# Mutating a nanobody against a Picosynechococcus arrestin-like protein

The surface this nanobody covers is made of two loops and the strand residues beside them. One loop is small and glycine-rich, while the other displays aromatic side chains and a methionine. The target is an arrestin-like N-terminal domain-containing protein from an unclassified Picosynechococcus, and the sequence may be just one domain of it. All structures and outcomes here are computed, so a ranking is a prediction about binding and not a measurement.

Target: MIDLQLEQSQIALSHTLSGEFTWQPDNPDKEPKSAKVSMAWFTEGRGTRDYQTVVSQSIEPERLLKFRQRPFEFQLAVPYDAPLTYNGHMFRLMWEVEVRIVFPGIFRPKEKVTQIIQVVPH

Starting nanobody: EVQLQASGGGLVQAGGSLRLSCAASRSISSLGAMGWYRQAPGKQRELVASILGPDITNYPDSVKGRFAISRDNAENTVYLQMNSLKPEDTAVYYCNTEDYSGREFWGQGTQVTVSS

Co-folded model of the target and the binder:
């Protein structure tokens, strides 16, 4: 189970978003293979969903295990040239922060959480 | 207010191509999404292409891979390149734009007719 907390839900271009997450493993006997916190935008509408990760930070599994049940702090910079949040009739452009932890296995089981954010002009 | 002028429609044989143009009365760099709708007789109007910013595009499955939307900020114009046209693409095509507050602006239609 991942508990994600962002310092703010709205951020301007070129600014840095700070947050933290706490991880309580669903199965404490399984070691993670990889972990990542990322910021992405995506479209919703009548067409194909476009999804673009704009910034991410990989987390070494060893560090994740040291911080289990304790807050893991992170900072993600919003690129200058990223698109703004857009809520229109033709489609929407939305942004999210995702924490993803992947485990070994043929189907690569994972735990993840997402939170919607707003990206605005600076 | 934004005024939109669509042009470039016409008669074309199946498998052919057309390029539609939509000229705007003011800078398109300050607008939100721009797009193209079409409406055939007796059918509901449908979105066939949209663009936000320089390259964030969206298409329904019925035209994906055949239609391409693009914009030219210097000419204040949005284009719809239509390739591999089919008789079912026959419709009146309308360009549309939105601003970030949700107001919509529509052009007059241009007829596209695809013969078999």
């Amino acid at each position: 189970m991942i508990d994600l907390q962002l310092e703010q839900s709205q951020i301007a271009l070129s600014h840095t978003l700070s947050g933290e997450f706490t991880w309580q493993p669903d199965n404490p006997d399984k070691e993670p293979k990889s972990a990542k916190v990322s910021m992405a935008w995506f479209t919703e509408g009548r067409g194909t969903r476009d999804y673009q990760t704009v910034v991410s930070q990989s987390i070494e599994p060893e560090r994740l295990l040291k911080f289990r049940q304790r807050p893991f702090e992170f900072q993600l910079a919003v690129p200058y040239d990223a698109p703004l949040t857009y809520n229109g009739h033709m489609f929407r452009l939305m942004w999210e922060v995702e924490v993803r932890i992947v485990f070994p296995g043929i189907f690569r089981p994972k735990e993840k959480v997402t939170q919607i954010i707003q990206v605005v002009p600076h | 207010e934004v005024q939109l002028q669509a042009s470039g429609g016409g008669l074309v044989q199946a498998g052919g191509s057309l390029r539609l143009s939509c000229a705007a009365s003011r800078s398109i760099s300050s607008l939100g999404a721009m797009g193209w709708y079409r409406q055939a007789p007796g059918k509901q109007r449908e979105l066939v292409a949209s663009i936000l910013g320089p390259d964030i595009t969206n298409y329904p499955d019925s035209v994906k891979g055949r239609f391409a939307i693009s914009r030219d900020n210097a000419e204040n114009t949005v284009y719809l390149q239509m390739n591999s046209l089919k008789p079912e693409d026959t419709a009146v095509y309308y360009c549309n734009t939105e601003d970030y507050s949700g107001r919509e602006f529509w052009g007059q239609g241009t007829q596209v007719t695809v013969s078999s």

Numbering runs sequentially along each chain, with no antibody scheme. Mutations are always in the nanobody, and each trial is compared with the current lead, initially the starting design.

## Lysine in place of Leu52, isoleucine in place of Tyr59

Both positions are in CDR2. Leu52 rests against the target's Tyr86, Phe91 and Leu93, while Tyr59 only grazes target Gly47 and Thr48. The pair ranks worse and yields no reliable pose. A charge among those hydrophobic side chains is a plausible cause, though the mutations are not separated.

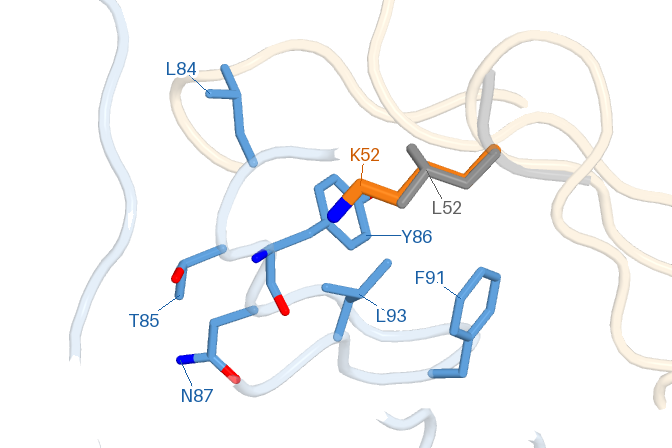
Lysine in place of Leu52 near target Tyr86, Phe91 and Leu93, with the old side chain gray, the new one orange and the target blue. Here and below, any dashes link polar atoms that lie close in one sampled model; only those that persist from model to model count as bonds in the text.

## Alanine in place of Leu52, glutamine in place of Asn58

Leu52 shrinks this time, and CDR2's Asn58, which brushes target Gly47, Thr48 and Phe91, lengthens. This also ranks worse, with an uncertain pose. Alanine may be too short to reach leucine's partners, and glutamine's share is unknown.

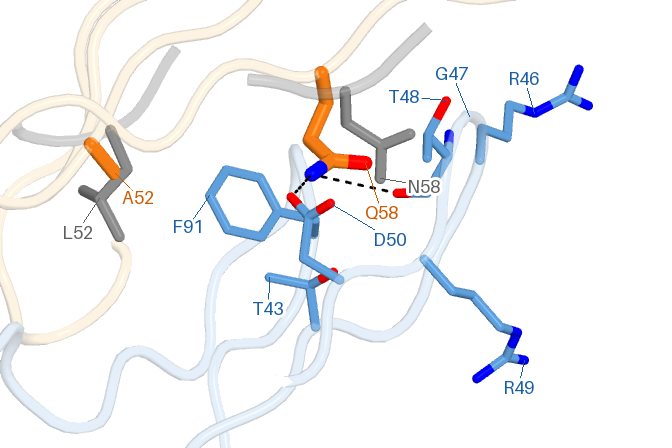
Alanine at 52 and glutamine at 58, with target Gly47, Thr48 and Phe91.

## Glutamine in place of Ser50, arginine in place of Leu52 and Tyr100

Ser50 in CDR2 sits against target Met90 and Phe91. Leu52 and CDR3's Tyr100 both touch target Tyr86. The triple mutant ranks worse and cannot be placed confidently. It may bring too much bulk and charge to a largely nonpolar patch.

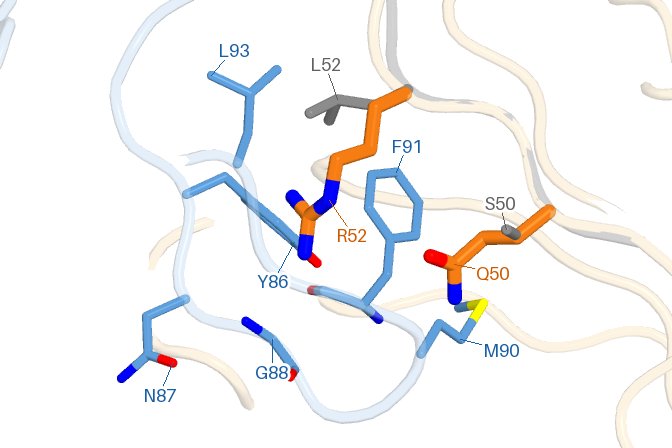
Glutamine at 50 and arginine at 52, with target Tyr86, Met90 and Phe91.

## Valine in place of Ala33

Ala33 in CDR1 lies against target Tyr86 and Met90, and its backbone hydrogen-bonds to Tyr86. Valine alone ranks worse, leaving no dependable pose. Its branched side chain probably needs more room than this close approach allows.

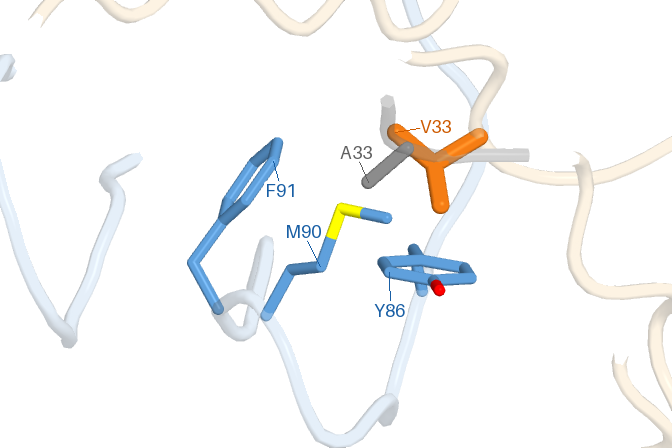
Valine in place of Ala33, with target Tyr86, Met90 and Phe91.

## Phenylalanine in place of Ala33 and Met34, leucine in place of Ile56

Next to Ala33, Met34 has only slight contact with target Met90. Ile56 in CDR2 leans on target Trp41, Pro83 and Leu93. The result ranks worse, without a trustworthy pose. A ring at 33 would fit the crowding explanation, but the other mutations may contribute.

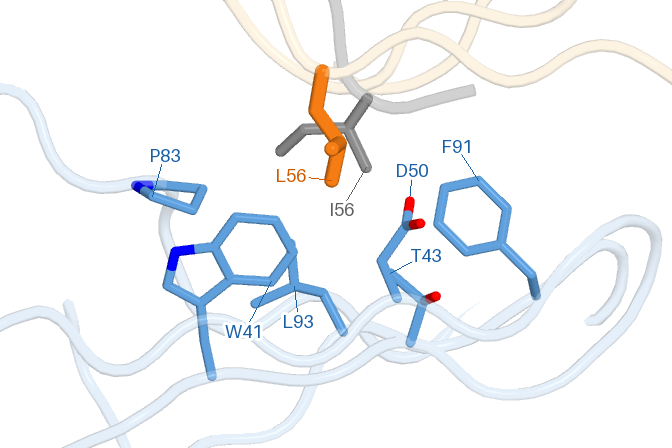
Leucine in place of Ile56, with target Trp41, Pro83 and Leu93.

## Valine in place of Ala33, arginine in place of Gly53 and Tyr100

Ala33 and Tyr100 both meet target Tyr86, whereas CDR2's Gly53 has no consistent contact. This combination ranks worse, and its pose is unresolved. Valine is unfavorable alone, so little can be learned about the arginines.

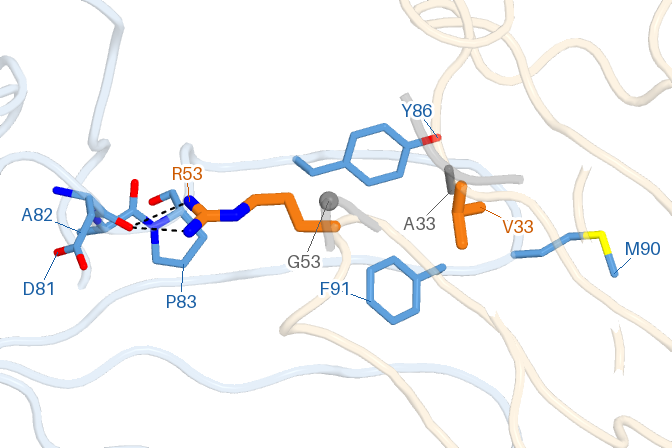
Valine at 33 and arginine at 53, with target Pro83, Tyr86 and Met90.

## Leucine in place of Gly32, valine in place of Leu52, phenylalanine in place of Tyr100

All three original residues touch target Tyr86, CDR1's Gly32 only faintly. The variant ranks worse, with no convincing placement. Every new side chain is hydrophobic, which suggests that shape matters here too.

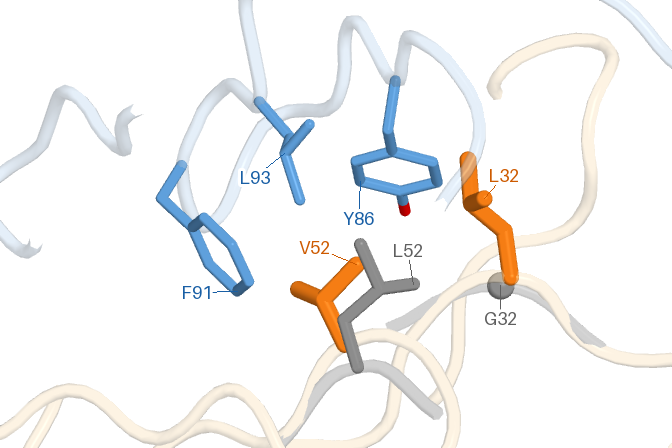
Leucine at 32 and valine at 52, with target Tyr86, Phe91 and Leu93.

## Serine in place of Leu52

Here the leucine touching target Tyr86, Phe91 and Leu93 changes on its own. Serine ranks worse and gives no reliable pose. Together with the earlier substitutions, this suggests that the site wants both leucine's reach and its nonpolar character.

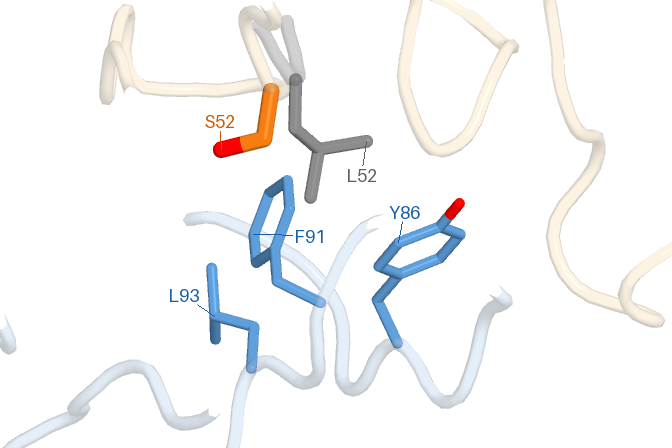
Serine in place of Leu52, with target Tyr86, Phe91 and Leu93.

## Proline in place of Gly32, phenylalanine in place of Gly35 and Tyr100

The two CDR1 glycines skim target Tyr86 and Met90 respectively, and Tyr100 lies against Tyr86. Again the mutant ranks worse and its pose is uncertain. Proline could strain the loop, or a ring at 35 could crowd the interface.

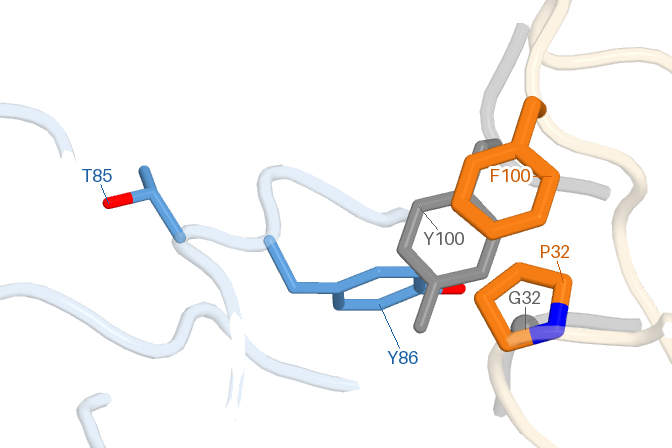
Proline at 32 and phenylalanine at 100, with target Thr85 and Tyr86.

## Methionine in place of Asn58

Asn58 makes only glancing contact with target Gly47, Thr48 and Phe91. Methionine ranks better and becomes the current lead. It lies along target Thr43, Glu44, Gly45, Arg46 and Gly47, and against Phe91. A flexible, nonpolar chain probably suits the exposed backbone of this glycine-rich loop while also covering the aromatic ring.

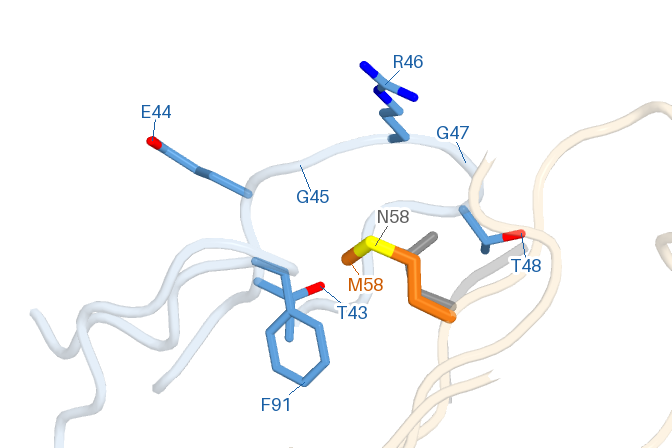
Methionine in place of Asn58, with target Thr43 through Thr48 and Phe91.

## Valine in place of Ala33, asparagine in place of Met58, arginine in place of Tyr100

Met58 spans target Thr43 through Gly47, while Ala33 and Tyr100 touch target Tyr86. Against the current lead, this ranks far worse and lacks a dependable pose. Undoing the methionine and adding the unfavorable valine probably both count.

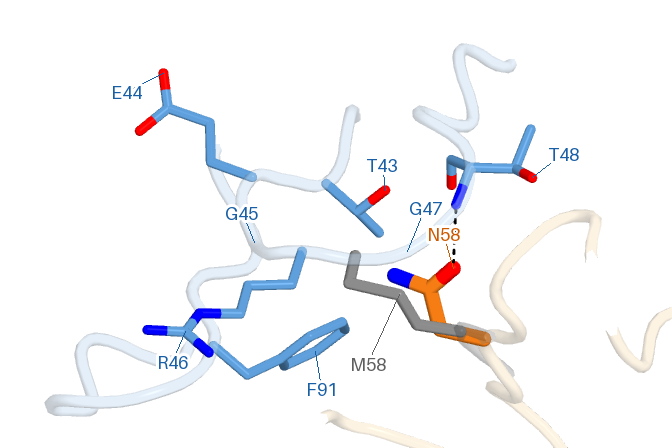
Asparagine in place of Met58, with target Thr43 through Thr48 and Phe91.

## Phenylalanine in place of Gly32, tryptophan in place of Met34, glycine in place of Tyr100

Gly32 grazes target Tyr86, Met34 grazes target Met90, and Tyr100 rests on Tyr86. The set ranks worse. Positions 32 and 100 now make no steady contact, and Trp34 still only skims Met90. The nanobody's Leu31 picks up target Leu84, but Ala33 loses its backbone hydrogen bond to Tyr86. The looser hold on that tyrosine is the likely cost.

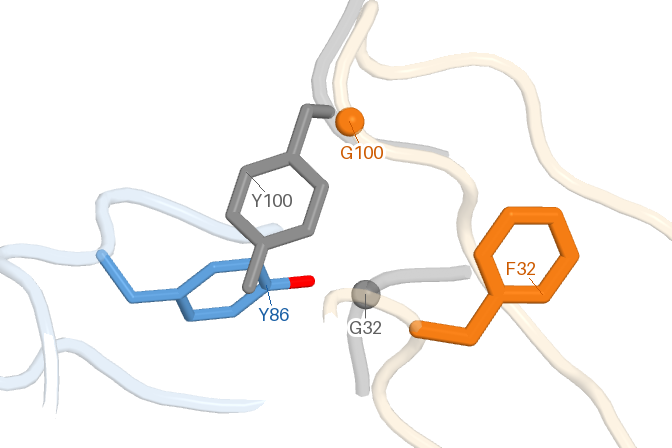
Phenylalanine at 32 and glycine at 100, with target Tyr86.

## Glutamine in place of Gly32, lysine in place of Ser50

Gly32 is at the edge of target Tyr86, and Ser50 is against target Met90 and Phe91. The pair ranks far worse, with no credible pose. Lysine may be too long and too charged for that hydrophobic spot, although glutamine could share the blame.

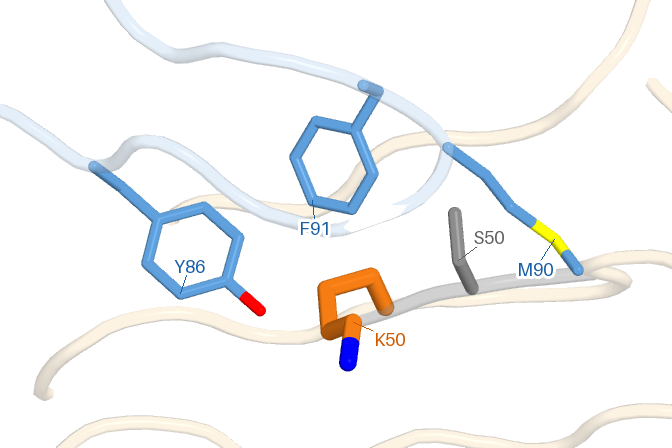
Lysine in place of Ser50, with target Tyr86, Met90 and Phe91.

## Glycine in place of Glu98

Glu98 in CDR3 hydrogen-bonds to target Tyr86 and to the backbone of His89 and Met90, and also touches Gly88. This single mutation ranks far worse, and the complex cannot be modelled confidently. The carboxylate probably anchors the target loop, a job glycine has no side chain to do.

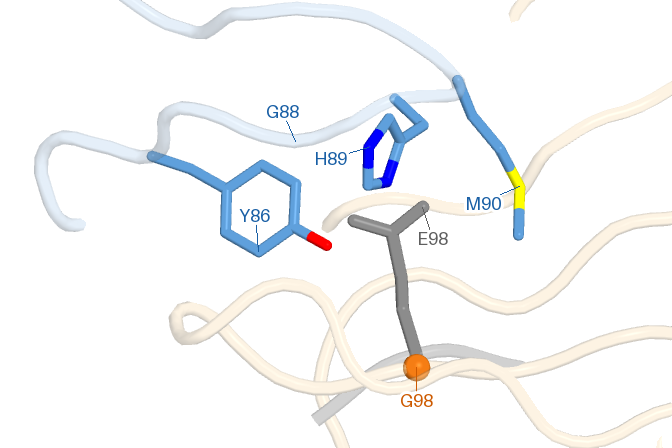
Glycine in place of Glu98, with target Tyr86, Gly88, His89 and Met90.

## Tryptophan in place of Gly35, serine in place of Leu52, isoleucine in place of Tyr59

Gly35 brushes target Met90, Leu52 meets its three hydrophobic partners, and Tyr59 skims target Arg46 through Thr48. Together the mutations rank far worse, with no settled pose. Serine is already unfavorable alone, and tryptophan may add crowding.

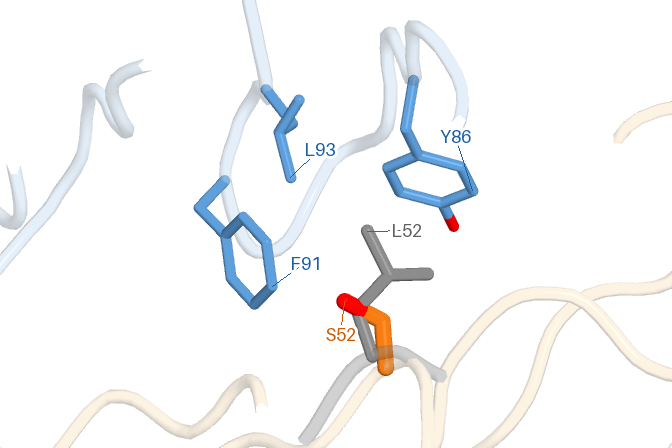
Serine in place of Leu52, with target Tyr86, Phe91 and Leu93.

## Glycine in place of Ser50, valine in place of Tyr59

Ser50 contacts target Met90 and Phe91, while Tyr59 lightly touches the glycine-rich loop. This pair ranks better, and both mutations join Met58 in the current lead. Gly50 only grazes Met90 and Phe91, Val59 only grazes target Gly47 and Thr48, and Glu98 stops packing against Met90. These lighter contacts do not explain the gain. Extra room at 50 would fit the glutamine and lysine results, but neither mutation is tested alone.

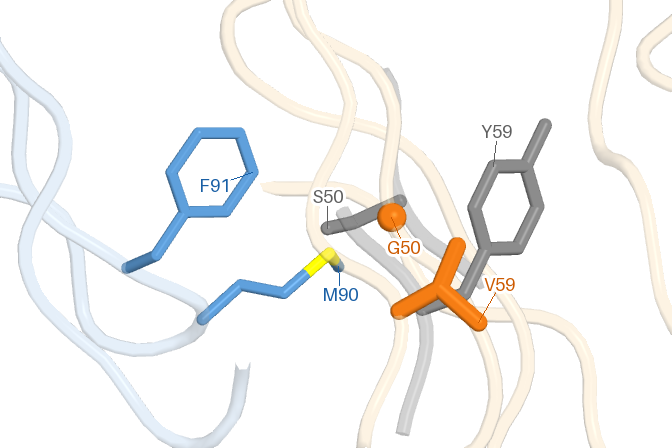
Glycine at 50 and valine at 59, with target Met90 and Phe91.

## Serine in place of Asn96, tyrosine in place of Gly102, glutamine in place of Glu104

All three are in CDR3. Asn96 lies against target Met90, Gly102 brushes target His89, and Glu104 rests on His89. The trio ranks better and is kept.

Tyr102 covers target Tyr86, Asn87 and Gly88, hydrogen-bonds to the backbone of Asn87, and uses its own backbone to bond with His89. Ser96 only skims Met90, Gln104 stays on His89, and Glu98 regains its packing against Met90. The tyrosine's broad contact is the likeliest explanation, though no variant isolates it.

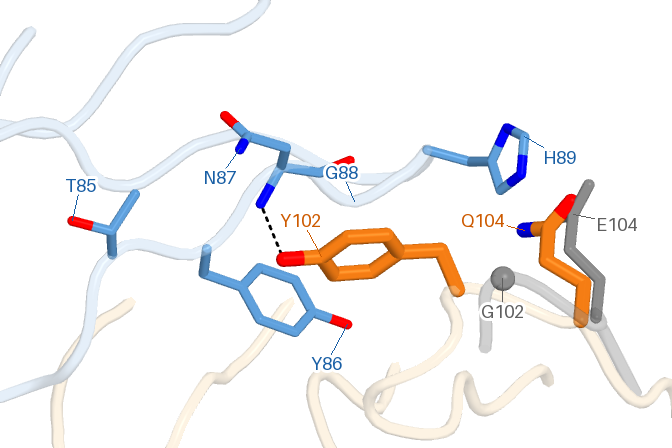
Tyrosine at 102 and glutamine at 104, with target Thr85 through His89.

## The resulting design

The best design carries Gly50, Met58, Val59, Ser96, Tyr102 and Gln104. It ranks far better than the start, and its predicted interface is moderately confident.

Final nanobody: EVQLQASGGGLVQAGGSLRLSCAASRSISSLGAMGWYRQAPGKQRELVAGILGPDITMVPDSVKGRFAISRDNAENTVYLQMNSLKPEDTAVYYCSTEDYSYRQFWGQGTQVTVSS

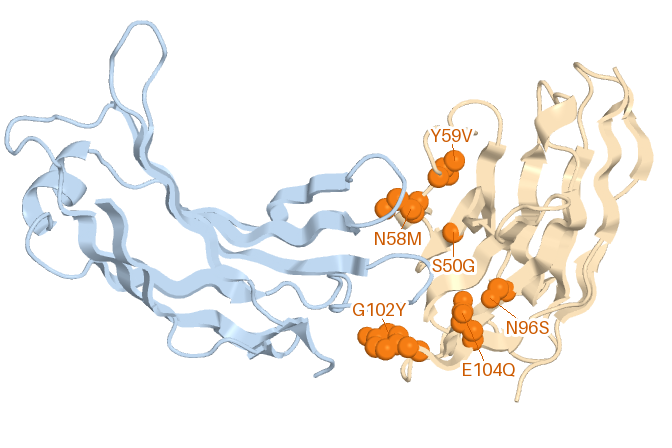
The final complex, with the target pale blue, the nanobody pale orange and the mutated side chains as orange spheres.

## What this target wants

The predictions favor a close fit around the target's loop from Tyr86 to Phe91. Single mutations support four nanobody choices: a small alanine at 33, leucine at 52 for the hydrophobic cluster, methionine at 58 along the glycine-rich loop, and glutamate at 98 for hydrogen bonding.

With less direct evidence, they favor glycine at 50 and tyrosine at 102. The modelled interface also retains Tyr100 on target Tyr86, Ile56 on target Trp41, Pro83 and Leu93, and three framework contacts: Tyr37 and Leu47 on target Met90, and Lys64 hydrogen-bonded to target Thr48.

The predictions argue against enlarging Ala33, shrinking Leu52 or removing Glu98's side chain. Charges at 50 or 52 and bulk at 32, 34 or 35 also look unfavorable, although those appear only in combination with other mutations.